The target was the ribosomal silencing factor RsfS from Chloroflexota.

Target sequence: MWYHSFRPVSNRARRALLDSETLAQRAVDVLSDRKALDIALIDISKNATFTDYFVIATAQSPLQFNALAEYLESDLGPEGVDLRHKEGTPDSGWMLLDFGDIIVHIFSPEQRQYYRLEDLWGRTSPVVRFAD

Starting minibinder sequence: MISEEDREYLERMLRVYEEIRRARGLGIEIRPEITFFGQQAEAIVEAIPFDDEGIEIVLDFIRRNEDAILRLLEEVRRR

Co-folded model of the target and the binder:
């Protein structure tokens, strides 16, 4: 899959139609509706300038990885939020979806346990976990 | 507190990340662990407060991935 990124990063991210908290909750809802596991939301806006929220979830198969990414793009696009960058692959067990004001991390169970992003950022940032 | 040696290491690795990131527009594929280390290093260098344990976790992550980062830098420099 090939992506082209021609947008100026700072200008686009600052003009989103929804505030970043609402956008993050929307992403959580999409992931939850599509049965992603271990969904975590981290407000890093007080501790970082590159984004406002991390949304972290676990996918159990390569097929679910691709489905989650597609649902996020299709649901957030009409809200005026374009995917800036997509990194990683289902086979690698980590996909990063950069929507500007939020970044969504999708992990396999093994890579989730290995990297433990929410444990690191949760030391200085509020973490909300969603039971599934 | 971060040591002077560890801060210098993070600043070097951040400059490596910035060179790699600029190449993104040239078709270079960047893996999530590269972007993640850059974001963590940037946060620490900009004096965003991680506690000492958090800083060590970030340094450990970068050290574990250093070979992959430097190999990507070599690829970027070949153009």
């Amino acid at each position: 899959m090939w992506y082209h990124s021609f947008r100026p990063v700072s200008n686009r991210a600052r003009r989103a139609l929804l505030d970043s908290e609402t956008l993050a909750q929307r992403a959580v809802d999409v992931l939850s509706d599509r049965k992603a596991l271990d969904i975590a939301l981290i407000d890093i806006s007080k501790n970082a300038t590159f984004t406002d929220y991390f949304v972290i979830a676990t996918a159990q198969s390569p097929l679910q990885f691709n489905a989650l990414a597609e649902y996020l793009e299709s649901d957030l696009g009409p809200e005026g939020v374009d995917l800036r960058h997509k990194e990683g692959t289902p086979d690698s067990g980590w996909m990063l979806l950069d929507f500007g004001d939020i970044i969504v991390h999708i992990f396999s169970p093994e890579q989730r346990q290995y990297y433990r992003l929410e444990d690191l950022w949760g030391r200085t940032s509020p973490v909300v976990r969603f039971a599934d | 507190m971060i040591s002077e040696e560890d801060r210098e290491y993070l600043e070097r690795m951040l400059r490596v990340y910035e060179e790699i990131r600029r190449a993104r527009g040239l078709g270079i594929e960047i893996r999530p662990e590269i972007t993640f280390f850059g974001q963590q290093a940037e946060a620490i260098v900009e004096a965003i407060p991680f506690d000492d344990e958090g800083i060590e976790i970030v340094l450990d992550f970068i050290r574990r991935n250093e070979d992959a980062i430097l190999r990507l830098l070599e690829e970027v420099r070949r153009r």

Every structure, and every verdict on whether binding rose, fell or held steady, was computed rather than measured.

## Candidate 1: F36R and Q39E

Both swaps fell in the binder's second helix, where Phe36 lay against the target's Trp94 and Leu117, and Gln39 against the target's Phe50. The candidate ranked far worse than the starting design, which remained the incumbent. No reliable bound arrangement emerged. Placing charges beside hydrophobic side chains was probably costly, though the pairing hid each swap's share.

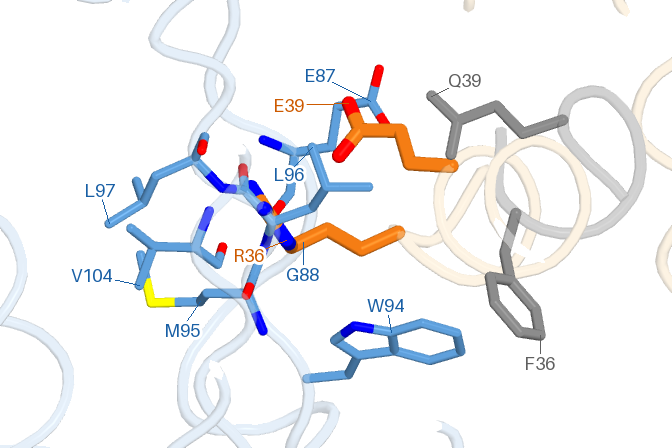
F36R and Q39E overlaid on the earlier pose, with old side chains gray, new ones orange and target residues, including Trp94 and Leu96, blue. Dashes in these pictures mark polar contacts in a single prediction; the description keeps to bonds found in a majority of the models.

## Candidate 2: P32I

Pro32, early in the binder's second helix, nestled among the target's Glu87, Gly88, Trp94 and Leu96. The calculation strongly disfavored isoleucine there and could not place the binder with confidence. Proline's compact ring may have suited both this close fit and the start of a helix.

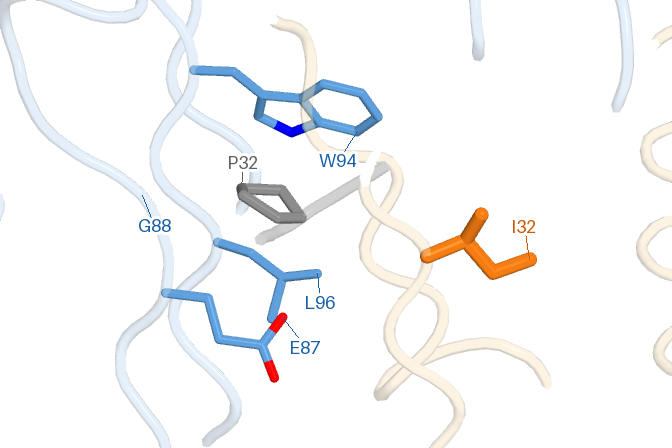
P32I superposed on the earlier pose, beside target Glu87, Gly88, Trp94 and Leu96.

## Candidate 3: F50E

The binder's own Phe50, in the loop between its second and third helices, rested on the target's Trp121. Swapping it for glutamate was expected to hurt binding. The new contacts were uncertain, but a carboxylate, which prefers water, seemed a poor substitute for an aromatic ring against tryptophan.

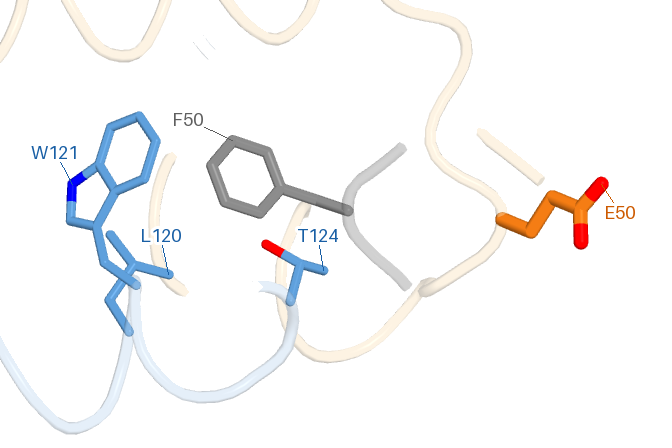
F50E laid onto the earlier pose, near target Leu120, Trp121 and Thr124.

## Candidate 4: R31I and P32A

The binder's loop residue Arg31 only grazed the target's Glu87, while its neighbor Pro32 occupied the patch around target Trp94 and Leu96. This pair was inferior by the score, and no dependable pose was found. Alanine may have filled proline's place incompletely, although the lost arginine could also have mattered.

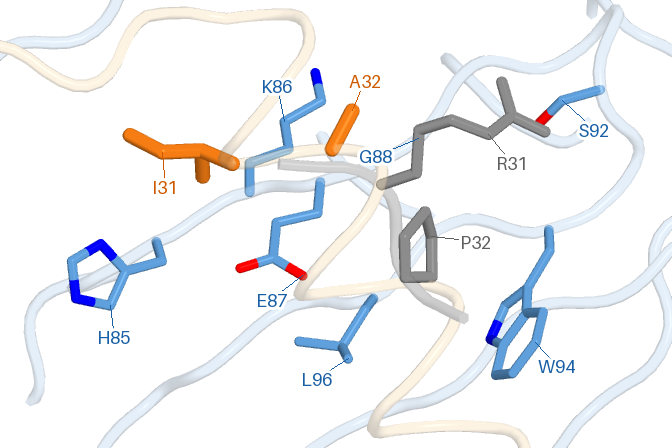
R31I and P32A on the earlier pose, with target Glu87, Gly88, Trp94 and Leu96.

## Candidate 5: T35S and F50A

On the binder's second helix, Thr35 hydrogen-bonded to the target's Glu87 and touched its Leu96; binder Phe50 met target Trp121. Trimming both ranked far worse and left the complex unresolved. Serine kept a hydroxyl but lacked a methyl, and alanine lacked the ring, so lost nonpolar contact at either site was a plausible cause.

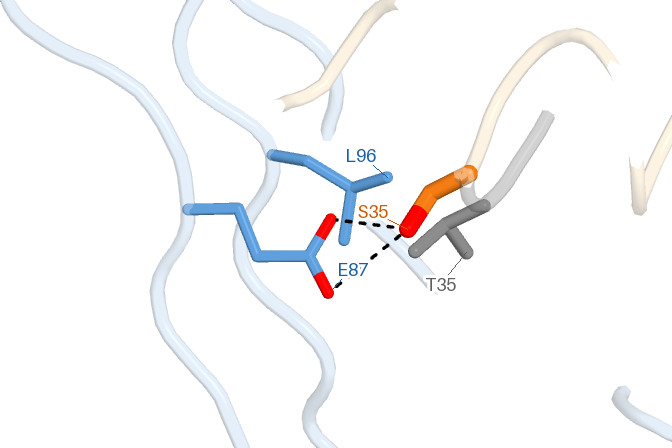
T35S beside target Glu87 and Leu96.

## Candidate 6: T35K

Here binder Thr35, the partner of target Glu87 and Leu96, was changed alone. Lysine was heavily disfavored, with no trustworthy pose to inspect. Although it could in principle pair with glutamate, its long chain probably could not reproduce threonine's closely spaced hydroxyl and methyl.

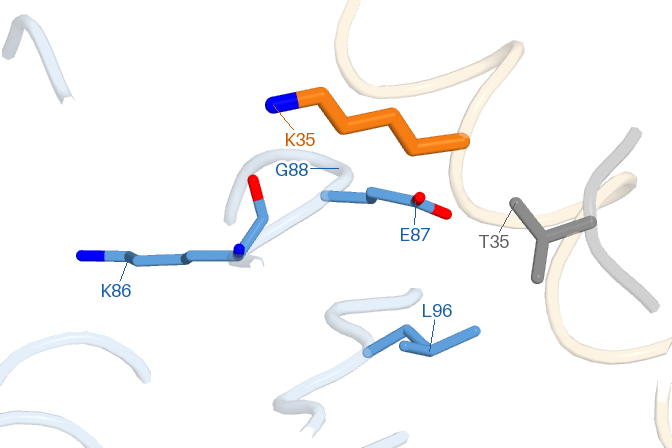
T35K overlaid on the earlier pose, near target Lys86, Glu87, Gly88 and Leu96.

## Candidate 7: A43V

Ala43, farther along the binder's second helix, lightly brushed the target's Asn47 and Trp121. By the score, valine was far inferior. The binder's placement became uncertain. Light contact need not mean spare room, and valine may have crowded the site or, with its branch next to the backbone, strained the helix.

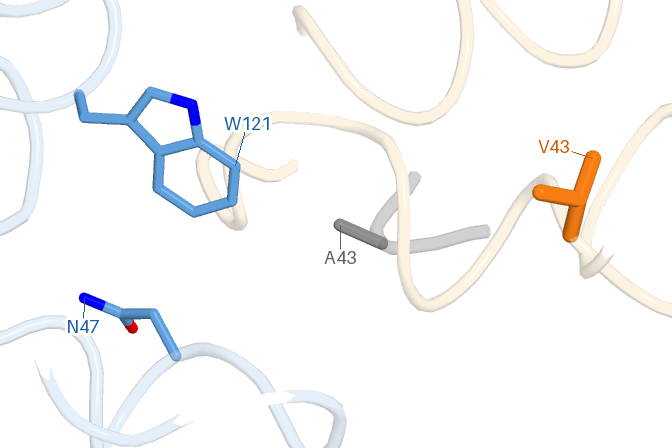
A43V set on the earlier pose, with target Asn47 and Trp121.

## Candidate 8: E29R and I48F

These swaps lay in separate binder loops, where Glu29 had no lasting target contact and Ile48 touched the target's Asn47. The candidate ranked far better and became the incumbent, carrying both swaps forward. Neither Arg29 nor Phe48 held a steady contact with the target, but binder Ile30 now leaned on target Glu87. The contacts did little to explain so large a gain. Altered loop shape or charge may have contributed, and neither swap could be credited alone.

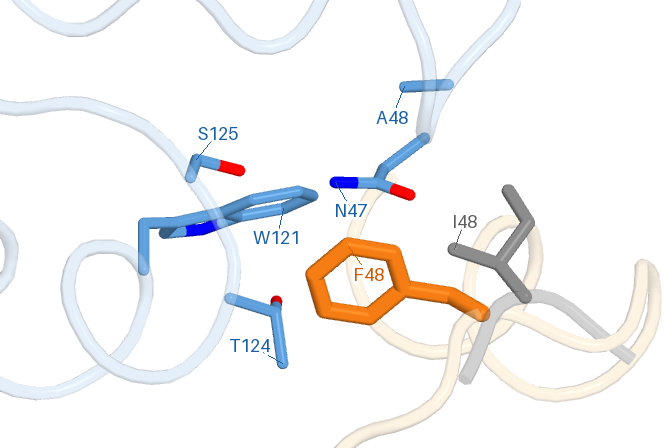
I48F with target Asn47, Ala48, Trp121, Thr124 and Ser125.

## Candidate 9: I30L and P49V

In the new incumbent's loops, Ile30 touched target Glu87, and Pro49 skimmed target Asn47 and Thr124. Changing both was expected to hurt binding badly. No convincing complex was obtained. Either a reshaped side chain at position 30 or the loss of proline's backbone restraint might have unsettled a loop.

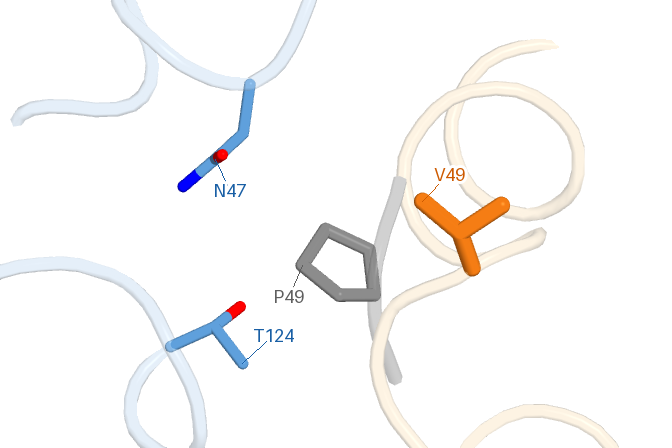
P49V superposed on the earlier pose, beside target Asn47 and Thr124.

## Candidate 10: R24T and P32K

Arg24, in the binder's first helix, lay against and hydrogen-bonded to target His85, and formed a salt bridge with target Glu87. Binder Pro32 sat by that same glutamate and the Trp94 patch. The calculation strongly disfavored the pair and settled on no clear pose. Threonine presumably lacked the necessary reach and charge, while lysine may have fitted proline's niche poorly.

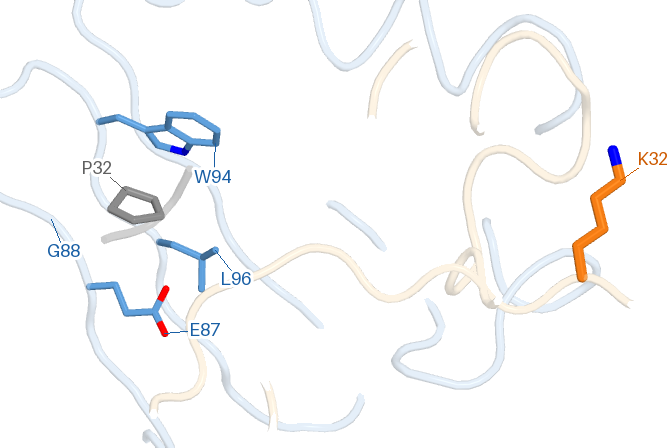
P32K on the earlier pose, among target Glu87, Gly88, Trp94 and Leu96.

## Candidate 11: F50L and V58I

The incumbent's Phe50 contacted target Leu120 and Trp121, and its Val58, in the third helix, also met Leu120. This candidate ranked far worse, and its contacts could not be assigned. Both swaps preserved hydrophobicity, which suggested that shape mattered at one or both positions.

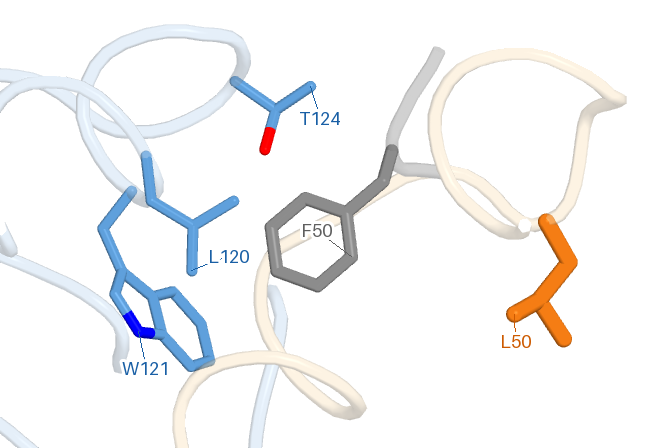
F50L laid onto the earlier pose, with target Leu120, Trp121 and Thr124.

## Candidate 12: Q40L

Gln40, midway along the binder's second helix, pressed against target Trp121 and hydrogen-bonded to it. Leucine proved far inferior by the score. It still touched Trp121, without the hydrogen bond; elsewhere, binder Glu42 gained contact with target Phe50, and binder Pro32 lost target Leu96. The cost may therefore have come from a shift in how the whole helix sat.

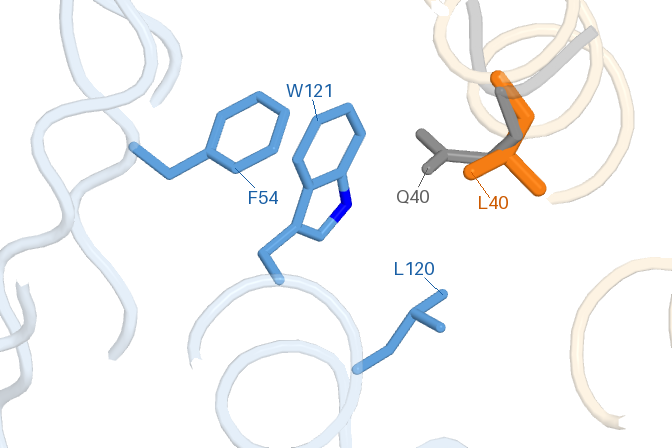
Q40L beside target Phe54, Leu120 and Trp121.

## Candidate 13: P32W and F50V

One swap enlarged binder Pro32, which sat against target Glu87, Gly88, Trp94 and Leu96. The other shrank binder Phe50, which covered target Leu120 and Trp121. Together they were expected to hurt greatly, and the bound geometry was left in doubt. Crowding at the first site and a gap at the second were both plausible.

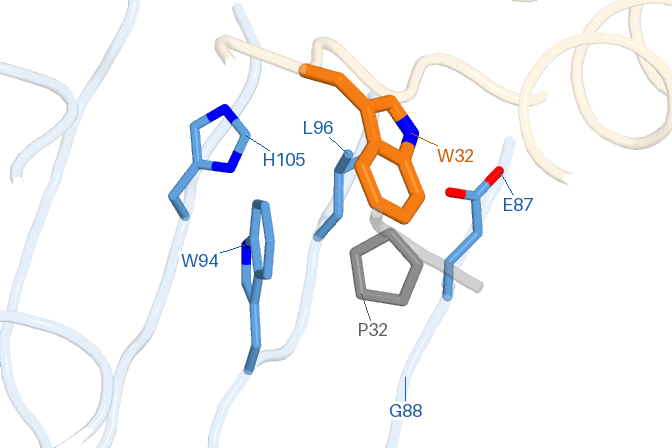
P32W overlaid on the earlier pose, near target Glu87, Trp94, Leu96 and His105.

## Candidate 14: F36T

Phe36 projected from the binder's second helix onto target Trp94 and Leu117. The calculation strongly favored threonine, and F36T joined E29R and I48F in the incumbent. Thr36 kept the Trp94 contact but not the one with Leu117. Binder Gln40 gained contact with target Leu120 and gave up its hydrogen bond to Trp121, so that bond appeared dispensable. A smaller, uncharged side chain may have let the helix settle more comfortably than the bulky ring had allowed.

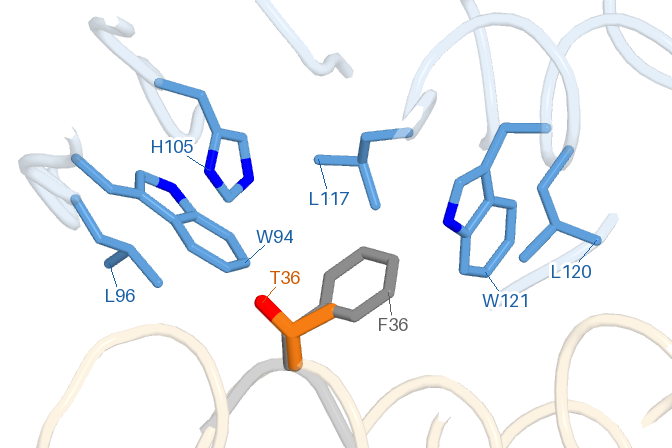
F36T with target Trp94, Leu96, His105, Leu117, Leu120 and Trp121.

## Candidate 15: G54A

Gly54, in the binder's third helix, made only glancing contact with target Leu120 and Arg123. With a methyl added, the design ranked far worse. Ala54 touched those residues just as lightly, but other contacts moved: binder Ile44 met target Leu120, and binder Phe48 met target Thr124. Meanwhile binder Arg24 lost its hydrogen bond to target His85, and binder Pro49 lost the contact with target Asn47 and the backbone hydrogen bond to Thr124 that it had made in the incumbent. The methyl perhaps nudged the helices, with effects across the interface.

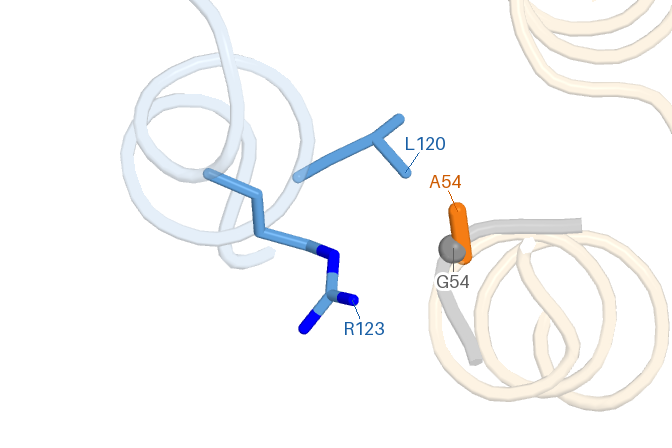
G54A next to target Leu120 and Arg123.

## Candidate 16: Q39R

Binder Gln39, which rested on the target's Phe50, was this time swapped alone. Arginine was strongly disfavored and gave no credible pose. As glutamate here had also been part of a poorly ranked candidate, this aromatic surface may have preferred a neutral partner.

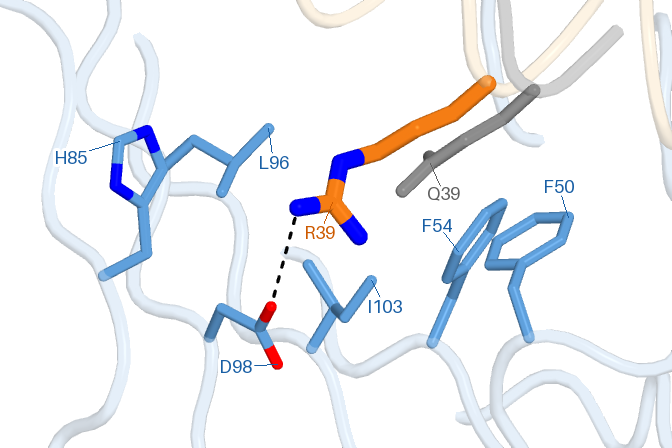
Q39R among target Phe50, Phe54, His85, Leu96, Asp98 and Ile103.

## Candidate 17: F50H

This swap offered a smaller, more polar ring where binder Phe50 lay on target Leu120 and Trp121. The score put it far below the incumbent. His50 made no persistent target contact, and neighboring Pro49 lost both its contact with target Asn47 and its backbone hydrogen bond to target Thr124. Phenylalanine's large nonpolar face probably anchored the loop, in keeping with every other replacement tried there.

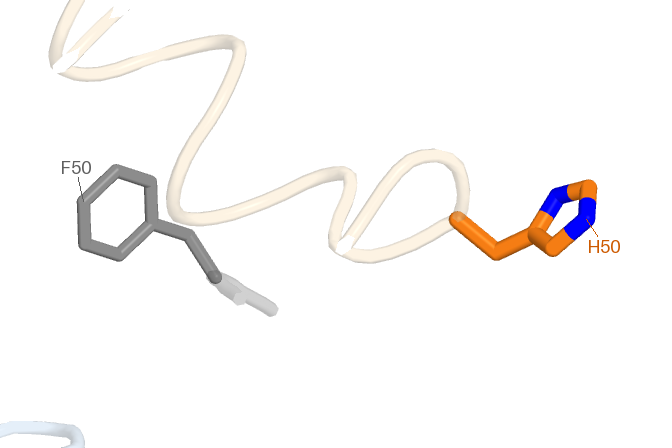
F50H with the old binder laid onto the new pose and no target residue near enough to draw.

## Candidate 18: R24K

Lysine preserved the positive charge of binder Arg24, which engaged target His85 and Glu87. The swap was expected to hurt binding severely, and no firm placement emerged. Charge alone seemed insufficient: arginine's longer reach and flat group of hydrogen-bond donors likely let it serve both partners at once.

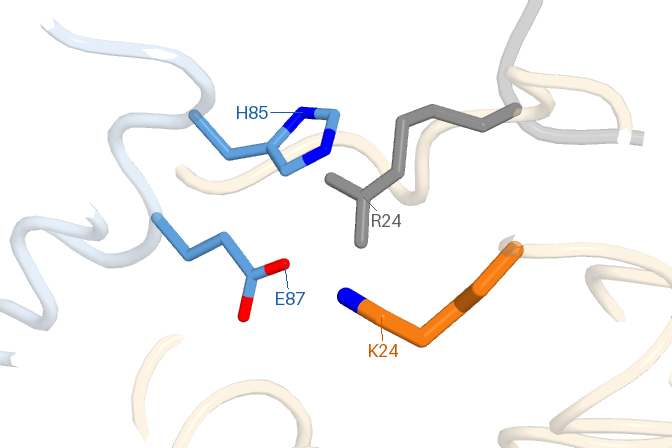
R24K superposed on the earlier pose, beside target His85 and Glu87.

## Candidate 19: Q40L and R64K

In the incumbent, Gln40 touched target Leu120 and Trp121, while Arg64, on the third helix, lay against and hydrogen-bonded to target Tyr114. The pair ranked far worse, with no interpretable interface. Q40L had already been costly alone in an earlier incumbent and might have explained the drop, leaving the effect of R64K unknown.

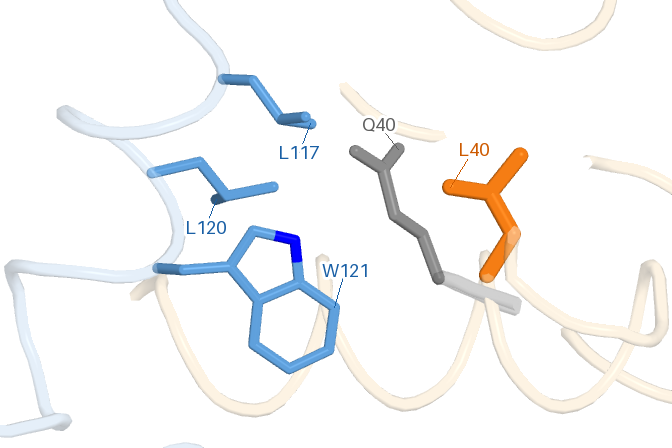
Q40L on the earlier pose, with target Leu117, Leu120 and Trp121.

## The resulting design

Candidate 14, carrying E29R, F36T and I48F, was the best overall. It ranked far better than the starting design, and its interface was predicted with confidence.

Final sequence: MISEEDREYLERMLRVYEEIRRARGLGIRIRPEITTFGQQAEAIVEAFPFDDEGIEIVLDFIRRNEDAILRLLEEVRRR

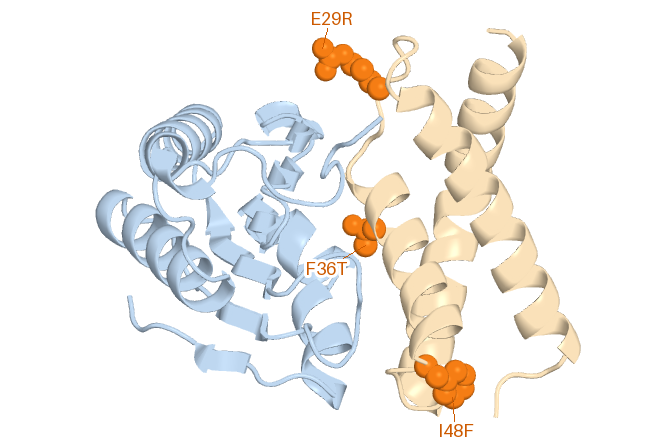
The whole final complex, with the target pale blue, the binder pale orange and the side chains changed by E29R, F36T and I48F as orange spheres.

## What the predictions favored against RsfS

Around the target's His85, Glu87, Trp94 and Leu96, the predictions favored a binder with arginine at 24, compact proline at 32 and threonine at 35. At binder position 36, small, neutral threonine was much preferred to phenylalanine. Glutamines at 39 and 40 suited the target's Phe50 and its Leu120 and Trp121 patch, respectively. Near that patch, the binder did best with phenylalanine at 50 and minimal bulk at Ala43 and Gly54. Its Arg29 and Phe48 were favored as a pair, for unclear reasons.

The modelled interface also placed binder Ile57 and Val58 on target Leu120, and binder Phe61 on target Trp94 and Tyr115. Binder Asp51 and Glu53 formed salt bridges with target Arg123, and binder Glu46 and Arg64 hydrogen-bonded to target Thr49 and Tyr114, respectively. None of these positions was tested alone.

The calculations argued against charge at binder positions 35, 39 and 50, leucine at 40, and extra bulk at 32, 43 and 54. Even swaps that looked conservative, such as R24K and F50H, were predicted to weaken binding greatly.